The starting design was an antibody Fv directed at an ArsR family transcriptional regulator from Sulfolobaceae. All structures and binding changes described here were predicted by computation, and none was measured.

Target: MNNKLREKIIEILKNRDMTSEEIMKEILKTSTEFSPMEFRETLADLVREGIIEKYPVYENKKFYFKLKKNFVPQF

Starting design: VH: QVQLQQPGAELVMPGASVKLSCKASGYTFTVAQMHWVKQRPGEGLEWIGEIFPQNGSTNDNQKFKGKATLTVDKSSSTAYMQLSSLTSEDSAVYYCAREDRFFDDGIPMDYWGQGTSVTVSS VL: DIQMTQSPSSLSASLGGKVTITCKASQDISNRLAWYQHKPGKGPRLLIHYASNLQPGIPSRFSGSGSGRDYSFSISNLEPVDIATYYCLQAHSTDTFGAGTKLELK

Predicted structure:
Amino acid sequence: MNNKLREKIIEILKNRDMTSEEIMKEILKTSTEFSPMEFRETLADLVREGIIEKYPVYENKKFYFKLKKNFVPQF
Amino acid sequence: QVQLQQPGAELVMPGASVKLSCKASGYTFTVAQMHWVKQRPGEGLEWIGEIFPQNGSTNDNQKFKGKATLTVDKSSSTAYMQLSSLTSEDSAVYYCAREDRFFDDGIPMDYWGQGTSVTVSS
Amino acid sequence: DIQMTQSPSSLSASLGGKVTITCKASQDISNRLAWYQHKPGKGPRLLIHYASNLQPGIPSRFSGSGSGRDYSFSISNLEPVDIATYYCLQAHSTDTFGAGTKLELK
Repeated sequence: MNNKLREKIIEILKNRDMTSEEIMKEILKTSTEFSPMEFRETLADLVREGIIEKYPVYENKKFYFKLKKNFVPQF
Repeated sequence: QVQLQQPGAELVMPGASVKLSCKASGYTFTVAQMHWVKQRPGEGLEWIGEIFPQNGSTNDNQKFKGKATLTVDKSSSTAYMQLSSLTSEDSAVYYCAREDRFFDDGIPMDYWGQGTSVTVSS
Repeated sequence: DIQMTQSPSSLSASLGGKVTITCKASQDISNRLAWYQHKPGKGPRLLIHYASNLQPGIPSRFSGSGSGRDYSFSISNLEPVDIATYYCLQAHSTDTFGAGTKLELK
């Protein structure tokens, strides 16, 4: 589990809802190290755990991600 | 492993409605799209629509507006499609298929049910 | 709506041979193009997504290529198990299948 990547994804989503590509672009501006597989797995885990929401926007056929309103950091 | 279970066959009367089921297992049902696809005998695949189980939102092929209604039961991990006002044109095999996409280059409908054969008898 | 023109509608080919199937979209679909194999009595099977990405467990004799509006799918070293109908699917704005290509063994 890449905990630094997990925390960075959460931090980035505090700003606004984003697509997975937008999240990756923001992380690549930092020194956080990750593989593409780690990113996909971490994002999926955060959704499965209920920490972030995945929702469709059918107009552009994309999925957006947002922090759930009641999020409490877990370790 | 991902599985989508569909009943094998349904025999229904013209003018009636039928509610087809697709029971999902092996993945988190609420966060992956469920699609429905029609195939009449001797014809190609035709996309009916999709539903996002978490919030029940749908994206439907306009051709099937008023014909097909997509719903889910999150507690049983089951997707449903109701076909109304059945005619012989509705006799077909109906598939459910999962899409667990996170990226634009993500995998589309990757796991499919075996299909339900609907026969609208005269 | 995006229209998909799949060619040919049917093919006859010999064991060990090679076939090529094409799909042309009515507009640029940015490689959001998949290929499916469909055999009677079974659900369709995803072979290739994003124009050229081979699914796990699919033999390397299956391949896909293309970009923009023009996409190709090939099977080399044909085997009897490859007898099926093949469909392209565009997933750019909505979902649209091509009309299908029925592959028969000669």

Numbering is sequential along each chain. Antibody residues and mutations are labelled VH or VL, and unlabelled residues belong to the target.

CDR-H3 lay against the target's helices, with VH Phe102 on Leu43, Ala44 and Val47, and VH Phe103 on Ser20, Phe39 and Arg40. Around them, VH Asp100, Asp104 and Asp105 formed salt bridges with Lys54, Lys62 and Arg40, respectively. CDR-H1 and CDR-H2 covered the neighbouring strands and the Tyr58 loop, while VL Asp95 paired with Lys61.

## Round 1: VH 52 and 100

VH F52K replaced a ring resting on Lys54, Tyr55, Pro56 and Phe63, and VH D100N neutralized the partner of Lys54. The variant was predicted to bind far worse, and no reliable pose emerged. Adding a positive charge near Lys54 while removing a negative one was probably unfavourable, as was losing the ring.

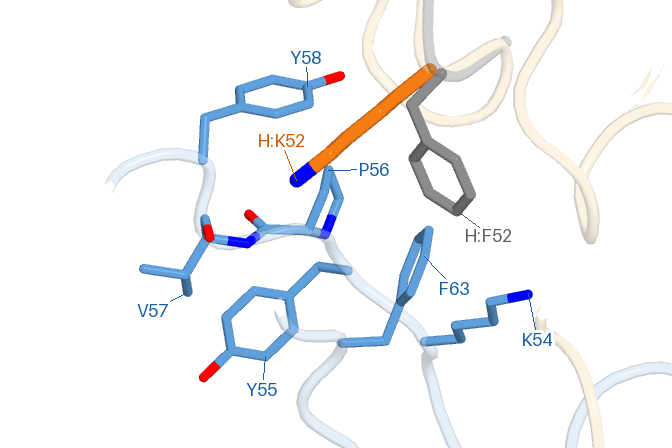
VH F52K overlaid on the earlier pose near Lys54, Pro56 and Phe63, with the old side chain gray, the new one orange and target residues blue. Each close-up shows one of several predicted models, with close polar atoms joined by dashes; the text counts only contacts that most of the models share.

## Round 2: VH 31, 54 and 100

VH V31N, Q54Y and D100L changed residues that had, respectively, packed on Val47, hydrogen-bonded to Glu53 and paired with Lys54. The modelled interface deteriorated sharply, leaving the antibody's placement uncertain. Both variants so far had removed VH Asp100, which suggested a role for its charge without isolating it.

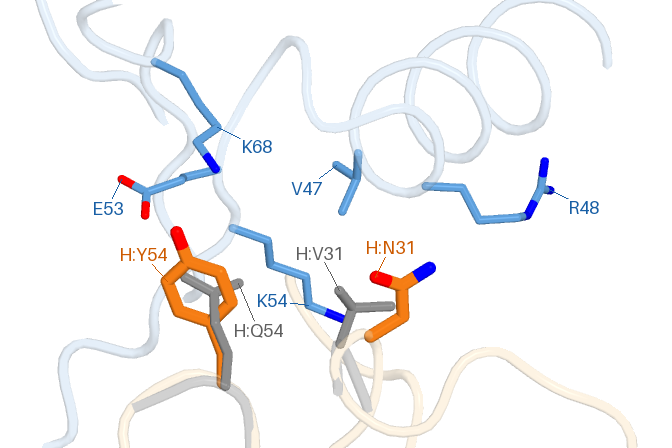
VH V31N and Q54Y overlaid on the earlier pose near Val47, Glu53 and Lys54.

## Round 3: VH 58

VH T58P altered a CDR-H2 residue that only grazed Tyr58. The variant was a better predicted binder and became the working design. Proline made equally little contact, so the gain may have come from stiffening the loop between VH Ser57 and Asn59, both of which met Tyr58.

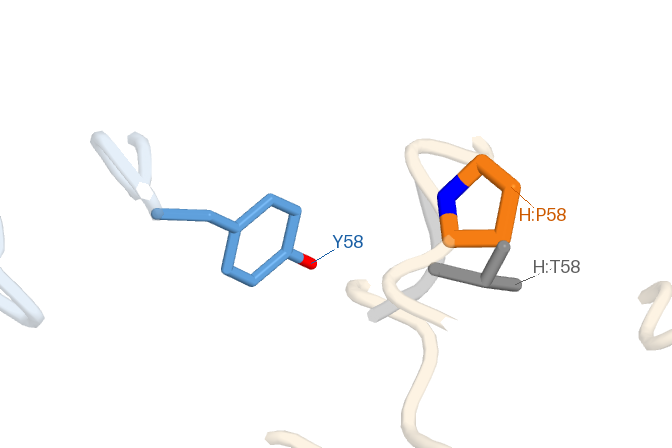
VH T58P beside the target's Tyr58.

## Round 4: VH 102 and 103

VH F102Y and F103R replaced the two rings that together covered Phe39, Leu43, Val47 and nearby residues. Predicted binding was far worse, with no dependable pose. Both mutations added polarity against a largely nonpolar patch, and the arginine may also have been repelled by Arg40.

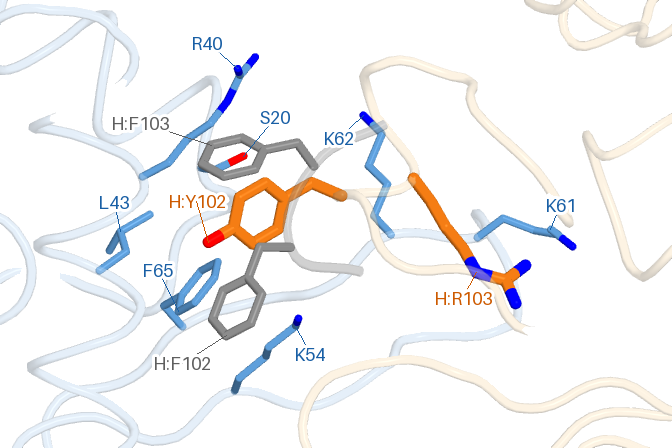
VH F102Y and F103R with Ser20, Arg40, Leu43 and Lys54.

## Round 5: VH 33 and VL 94

VH Q33E changed a residue that hydrogen-bonded to Tyr58 and packed on Phe63, while VL T94I changed one with a backbone hydrogen bond to Lys61. This was a poorer predicted binder. Both hydrogen bonds disappeared, although VH Glu33 still touched Phe63. A charge beside two aromatic rings may have been costly, but the VL mutation could equally have been responsible.

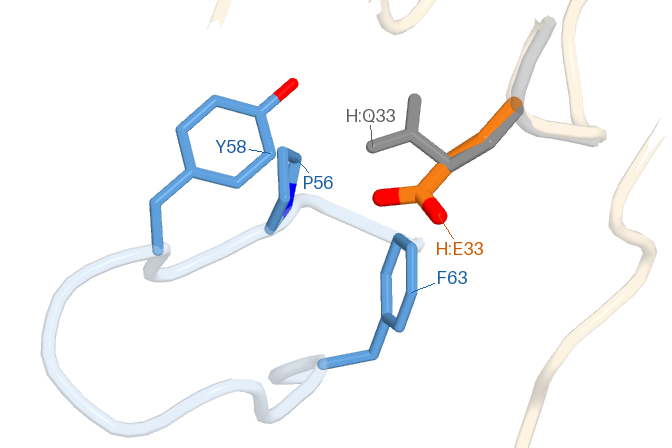
VH Q33E with Pro56, Tyr58 and Phe63.

## Round 6: VH 31

VH V31E replaced a valine that packed on Val47 and made a backbone hydrogen bond to Lys54. The modelled interface deteriorated. Glutamate kept the backbone bond and formed a salt bridge with Arg48, but the Val47 contact and the pairing of VH Asp100 with Lys54 were lost. In this setting, the new bridge apparently did not compensate.

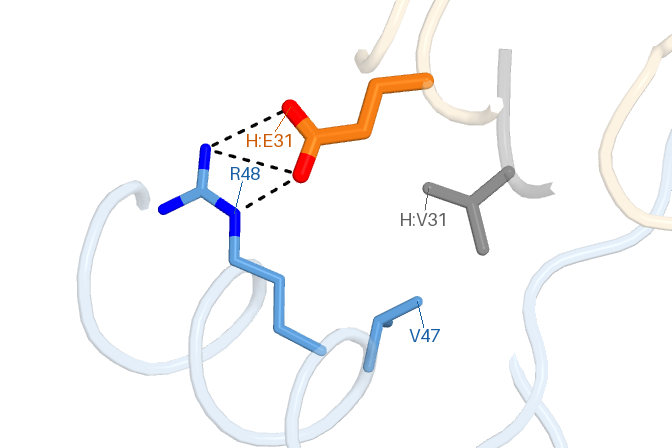
VH V31E with Val47 and Arg48.

## Round 7: VH 31, 52 and 104

VH V31E, at the Val47 contact, was combined with VH F52Y, on the strand surface around Pro56, and VH D104Y, at the salt bridge with Lys62. The combination was predicted to bind far worse. VH Glu31 reached Arg48, VH Tyr52 hydrogen-bonded to the Lys54 backbone, and VH Tyr104 packed on Glu21 and Lys62. However, CDR-H3 lost its salt bridges to Lys54, Lys62 and Arg40, a plausible cause of the decline.

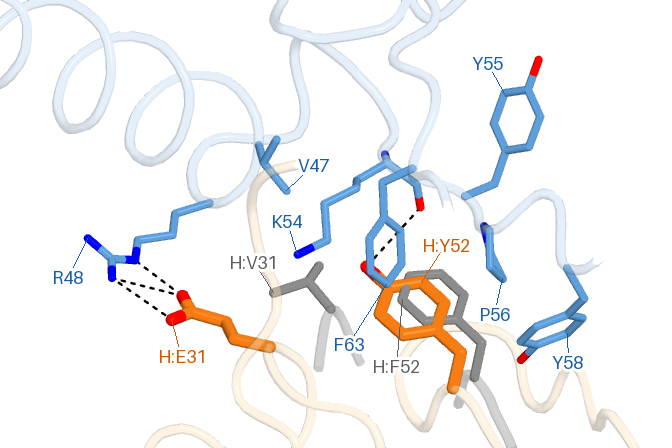
VH F52Y and V31E with Val47, Arg48, Lys54, Pro56 and Phe63.

## Round 8: VH 105

VH D105Q removed the charge that paired with Arg40. This mutation alone gave a far poorer predicted binder that could not be placed with confidence. Glutamine can hydrogen-bond but cannot form a salt bridge, so the pose probably depended on an acid here.

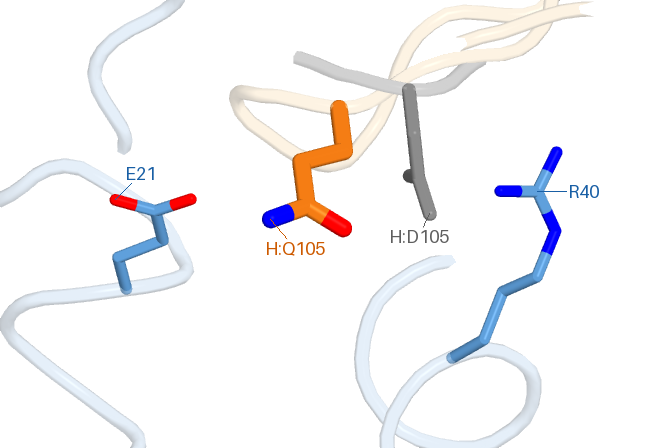
VH D105Q with Glu21 and Arg40.

## Round 9: VH 31, 32 and 54

VH V31E, again replacing the valine on Val47, was joined by VH A32Y and Q54G, at positions without a stable target contact in the working design. The modelled interface improved, and all three mutations were carried forward.

VH Glu31 paired with Arg48, VH Tyr32 hydrogen-bonded to Arg40, and VH Asp100 switched from Lys54 to Arg40. Because V31E alone had been unfavourable, one or both of its companions presumably made the difference, perhaps by supporting this rearrangement around Arg40.

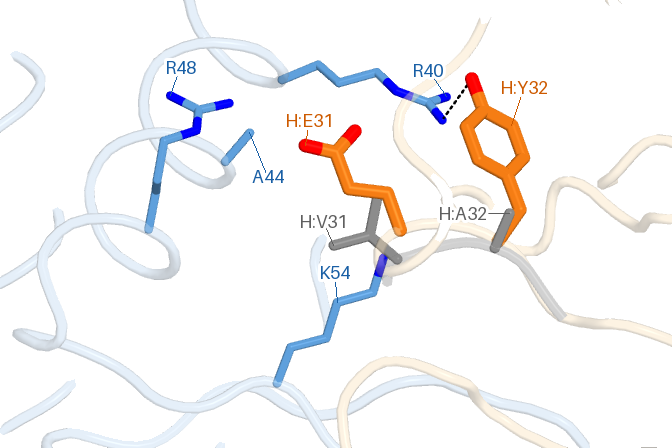
VH V31E and A32Y near Arg40, Ala44, Arg48 and Lys54, with the old binder overlaid on the new pose.

## Round 10: VH 33 and 52

VH Q33M replaced the glutamine touching Tyr58 and Phe63, and VH F52Y added a hydroxyl to the ring on Lys54, Pro56 and Phe63. The pair was predicted to bind better and entered the working design.

VH Met33 packed on both Tyr58 and Phe63, while VH Tyr52 kept the ring contacts and gained a backbone hydrogen bond to Tyr58. Methionine's flexible, nonpolar chain plausibly suited this aromatic surface, though neither mutation was tested alone. The gain came despite the loss of the bridge between VH Glu31 and Arg48.

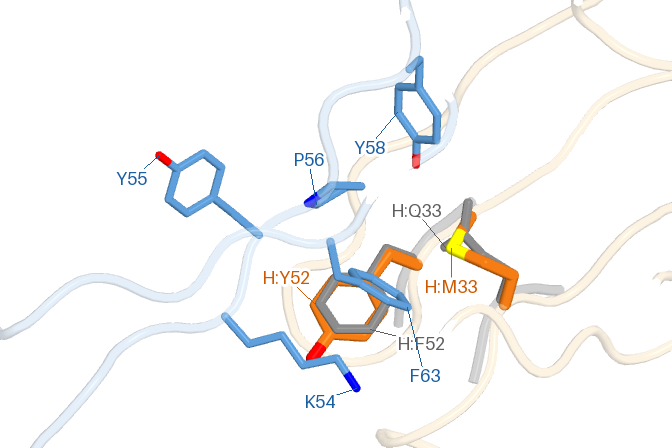
VH F52Y and Q33M with Lys54, Pro56, Tyr58 and Phe63.

## Round 11: VH 52

VH Y52W enlarged the ring lying on Lys54, Pro56 and Phe63. Predicted binding worsened. Tryptophan made the same contacts, and VH Glu31 regained Arg48, while VH Asp104 lost its packing on Lys62. The extra bulk may have shifted the fit, but the contacts offered no clear explanation.

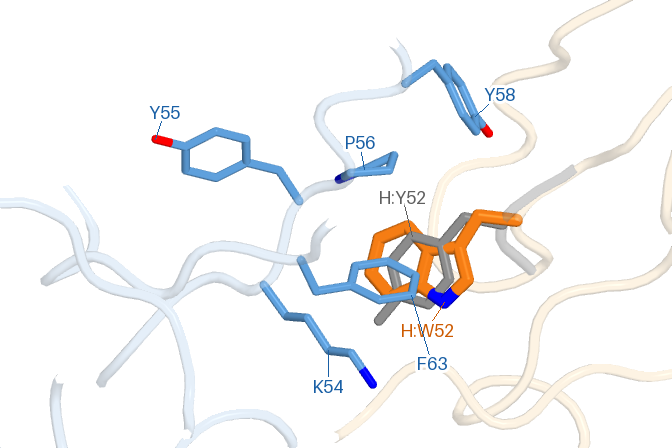
VH Y52W with Lys54, Pro56, Tyr58 and Phe63.

## Round 12: VH 50, 101 and 103

VH E50P, R101T and F103S replaced residues that packed, respectively, on Tyr58, on Lys61, Lys62 and Phe63, and by now on Glu21 and Met24. The result was a far poorer predicted binder with no trustworthy pose. The smaller side chains probably gave up packing at several sites, and proline may have distorted the start of CDR-H2.

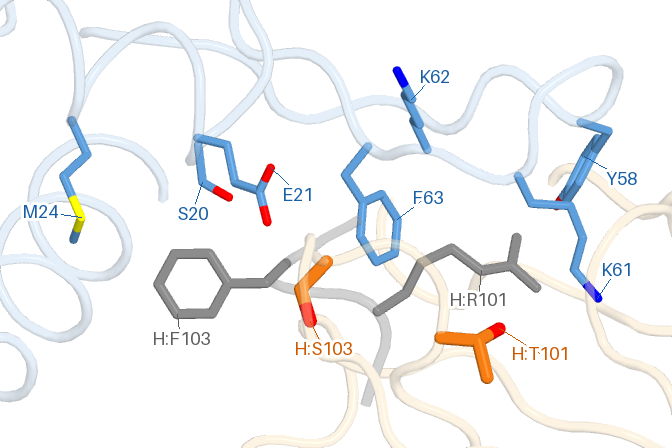
VH R101T and F103S overlaid on the earlier pose near Glu21, Met24, Lys61, Lys62 and Phe63.

## Round 13: VH 30

VH T30S trimmed a residue that just brushed Lys54. Predicted binding was essentially unchanged, and the threonine was retained. Serine made no lasting contact, as befits a peripheral position, and the return of the bridge between VH Glu31 and Arg48 brought no evident benefit.

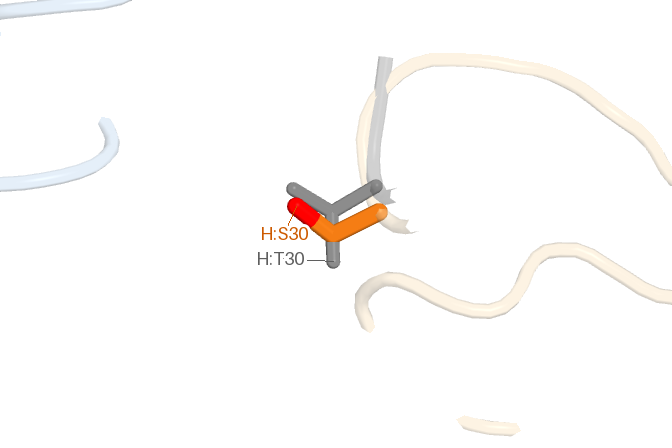
VH T30S, with no target residue close enough to be drawn.

## Round 14: VH 31 and VL 91

VH E31F and VL A91W placed large rings at positions that had made backbone hydrogen bonds to Lys54 and Lys61, respectively. The modelled interface deteriorated. Both bonds survived, and VH Phe31 added packing on Ala44 and Val47, so the contacts did not account for the result. Lost negative charge or crowding by the tryptophan might have contributed.

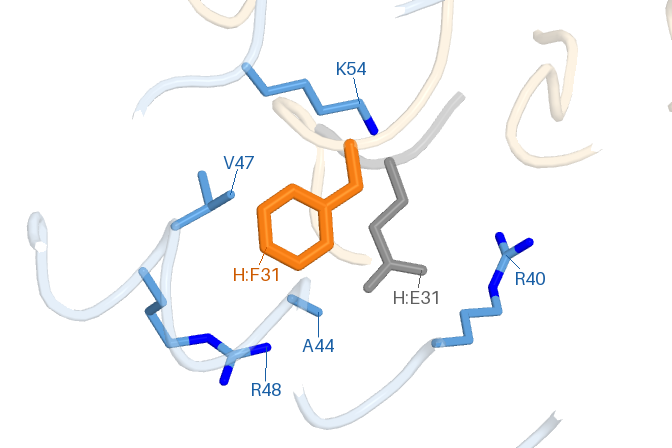
VH E31F with Arg40, Ala44, Val47, Arg48 and Lys54.

## Round 15: VH 101, 102 and 103

VH R101Y replaced the arginine on Lys61, Lys62 and Phe63. It was accompanied by VH F102Y, at the ring now on Ser20, Phe39, Arg40 and Leu43, and VH F103H, at the ring on Glu21 and Met24. The variant was predicted to bind worse.

VH Tyr101 made extensive contacts from Pro56 to Phe63. However, VH Tyr102 left Phe39 and Leu43 and hydrogen-bonded to Lys54, and VH His103 hardly engaged the target. The loss of nonpolar packing on the helices probably outweighed the additions.

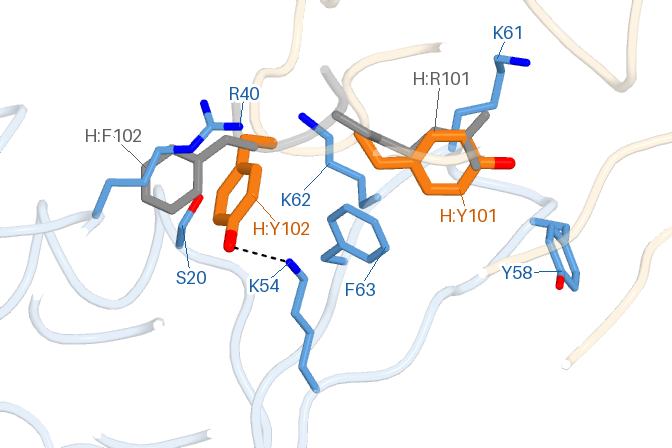
VH F102Y and R101Y with Ser20, Arg40, Lys54, Tyr58 and Phe63.

## Round 16: VH 31

VH E31V restored the original valine in place of a glutamate whose only steady contact was a backbone hydrogen bond to Lys54. The reversion was predicted to bind far worse. Valine kept that bond and packed on Lys54 without regaining Val47, while VH Phe102 slipped off Ser20 and Phe39. The preference seen in round 6 had thus reversed, suggesting that the rearranged interface favoured an acid near this basic surface.

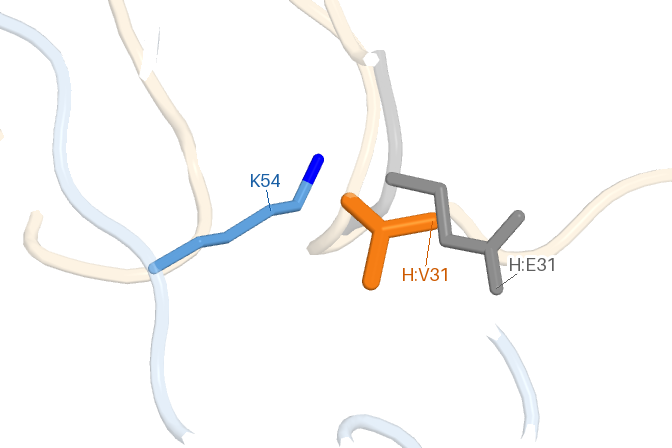
VH E31V beside Lys54, with the old binder overlaid on the new pose.

## Round 17: VL 92

VL H92W changed a residue in marginal contact with Lys61. The modelled interface held steady, and the mutation was not adopted. Tryptophan remained just as peripheral, so its larger ring apparently found nothing to pack against.

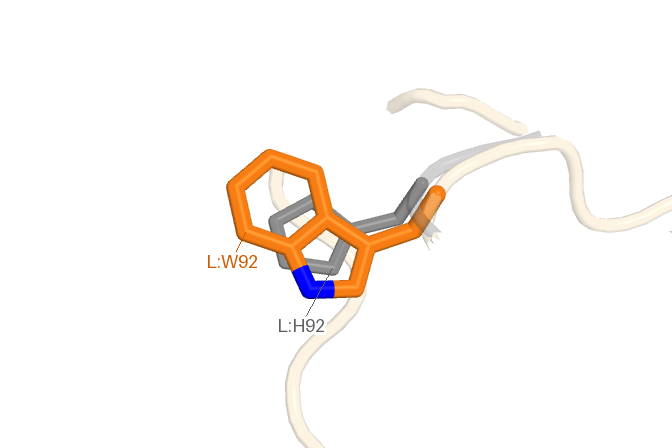
VL H92W, with no target residue near enough to be drawn.

## The final design and the target's preferences

The best design was that of round 10, carrying VH V31E, A32Y, Q33M, F52Y, Q54G and T58P. It was predicted to bind far better than the starting design, with moderate confidence in the modelled interface.

Final design: VH: QVQLQQPGAELVMPGASVKLSCKASGYTFTEYMMHWVKQRPGEGLEWIGEIYPGNGSPNDNQKFKGKATLTVDKSSSTAYMQLSSLTSEDSAVYYCAREDRFFDDGIPMDYWGQGTSVTVSS VL: DIQMTQSPSSLSASLGGKVTITCKASQDISNRLAWYQHKPGKGPRLLIHYASNLQPGIPSRFSGSGSGRDYSFSISNLEPVDIATYYCLQAHSTDTFGAGTKLELK

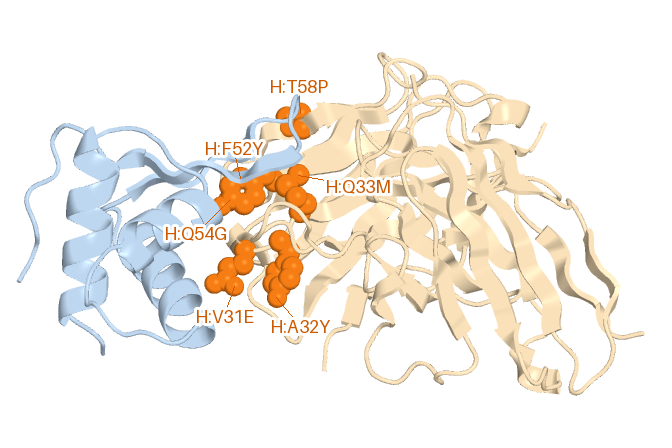
The final complex, with the target pale blue, the binder pale orange and side chains that differ from the start as orange spheres.

The predictions favoured nonpolar packing on two patches. On the helices, VH Phe102 covered Phe39 and Leu43 while VH Phe103 lay on Met24, and every variant that made either more polar fared worse, though always alongside other mutations. Around Pro56, Tyr58 and Phe63, the preferred combination was methionine at VH 33 and tyrosine at VH 52, with proline at VH 58 possibly steadying the loop.

Around these patches, the predictions favoured acids facing the target's basic residues: VH Asp100 at Arg40, VH Asp104 at Lys62 and VL Asp95 at Lys61. Aspartate at VH 105 was important in the earlier pose, although its salt bridge was absent from the final one. Glutamate at VH 31 was favoured only after neighbouring positions had changed.

The modelled results argued against neutralizing the CDR-H3 acids, putting charges on the nonpolar patches or enlarging VH 52 to tryptophan. Peripheral changes at VH 30 and VL 92 offered nothing, and an extra contact, such as the Arg48 salt bridge, did not by itself make a better predicted binder.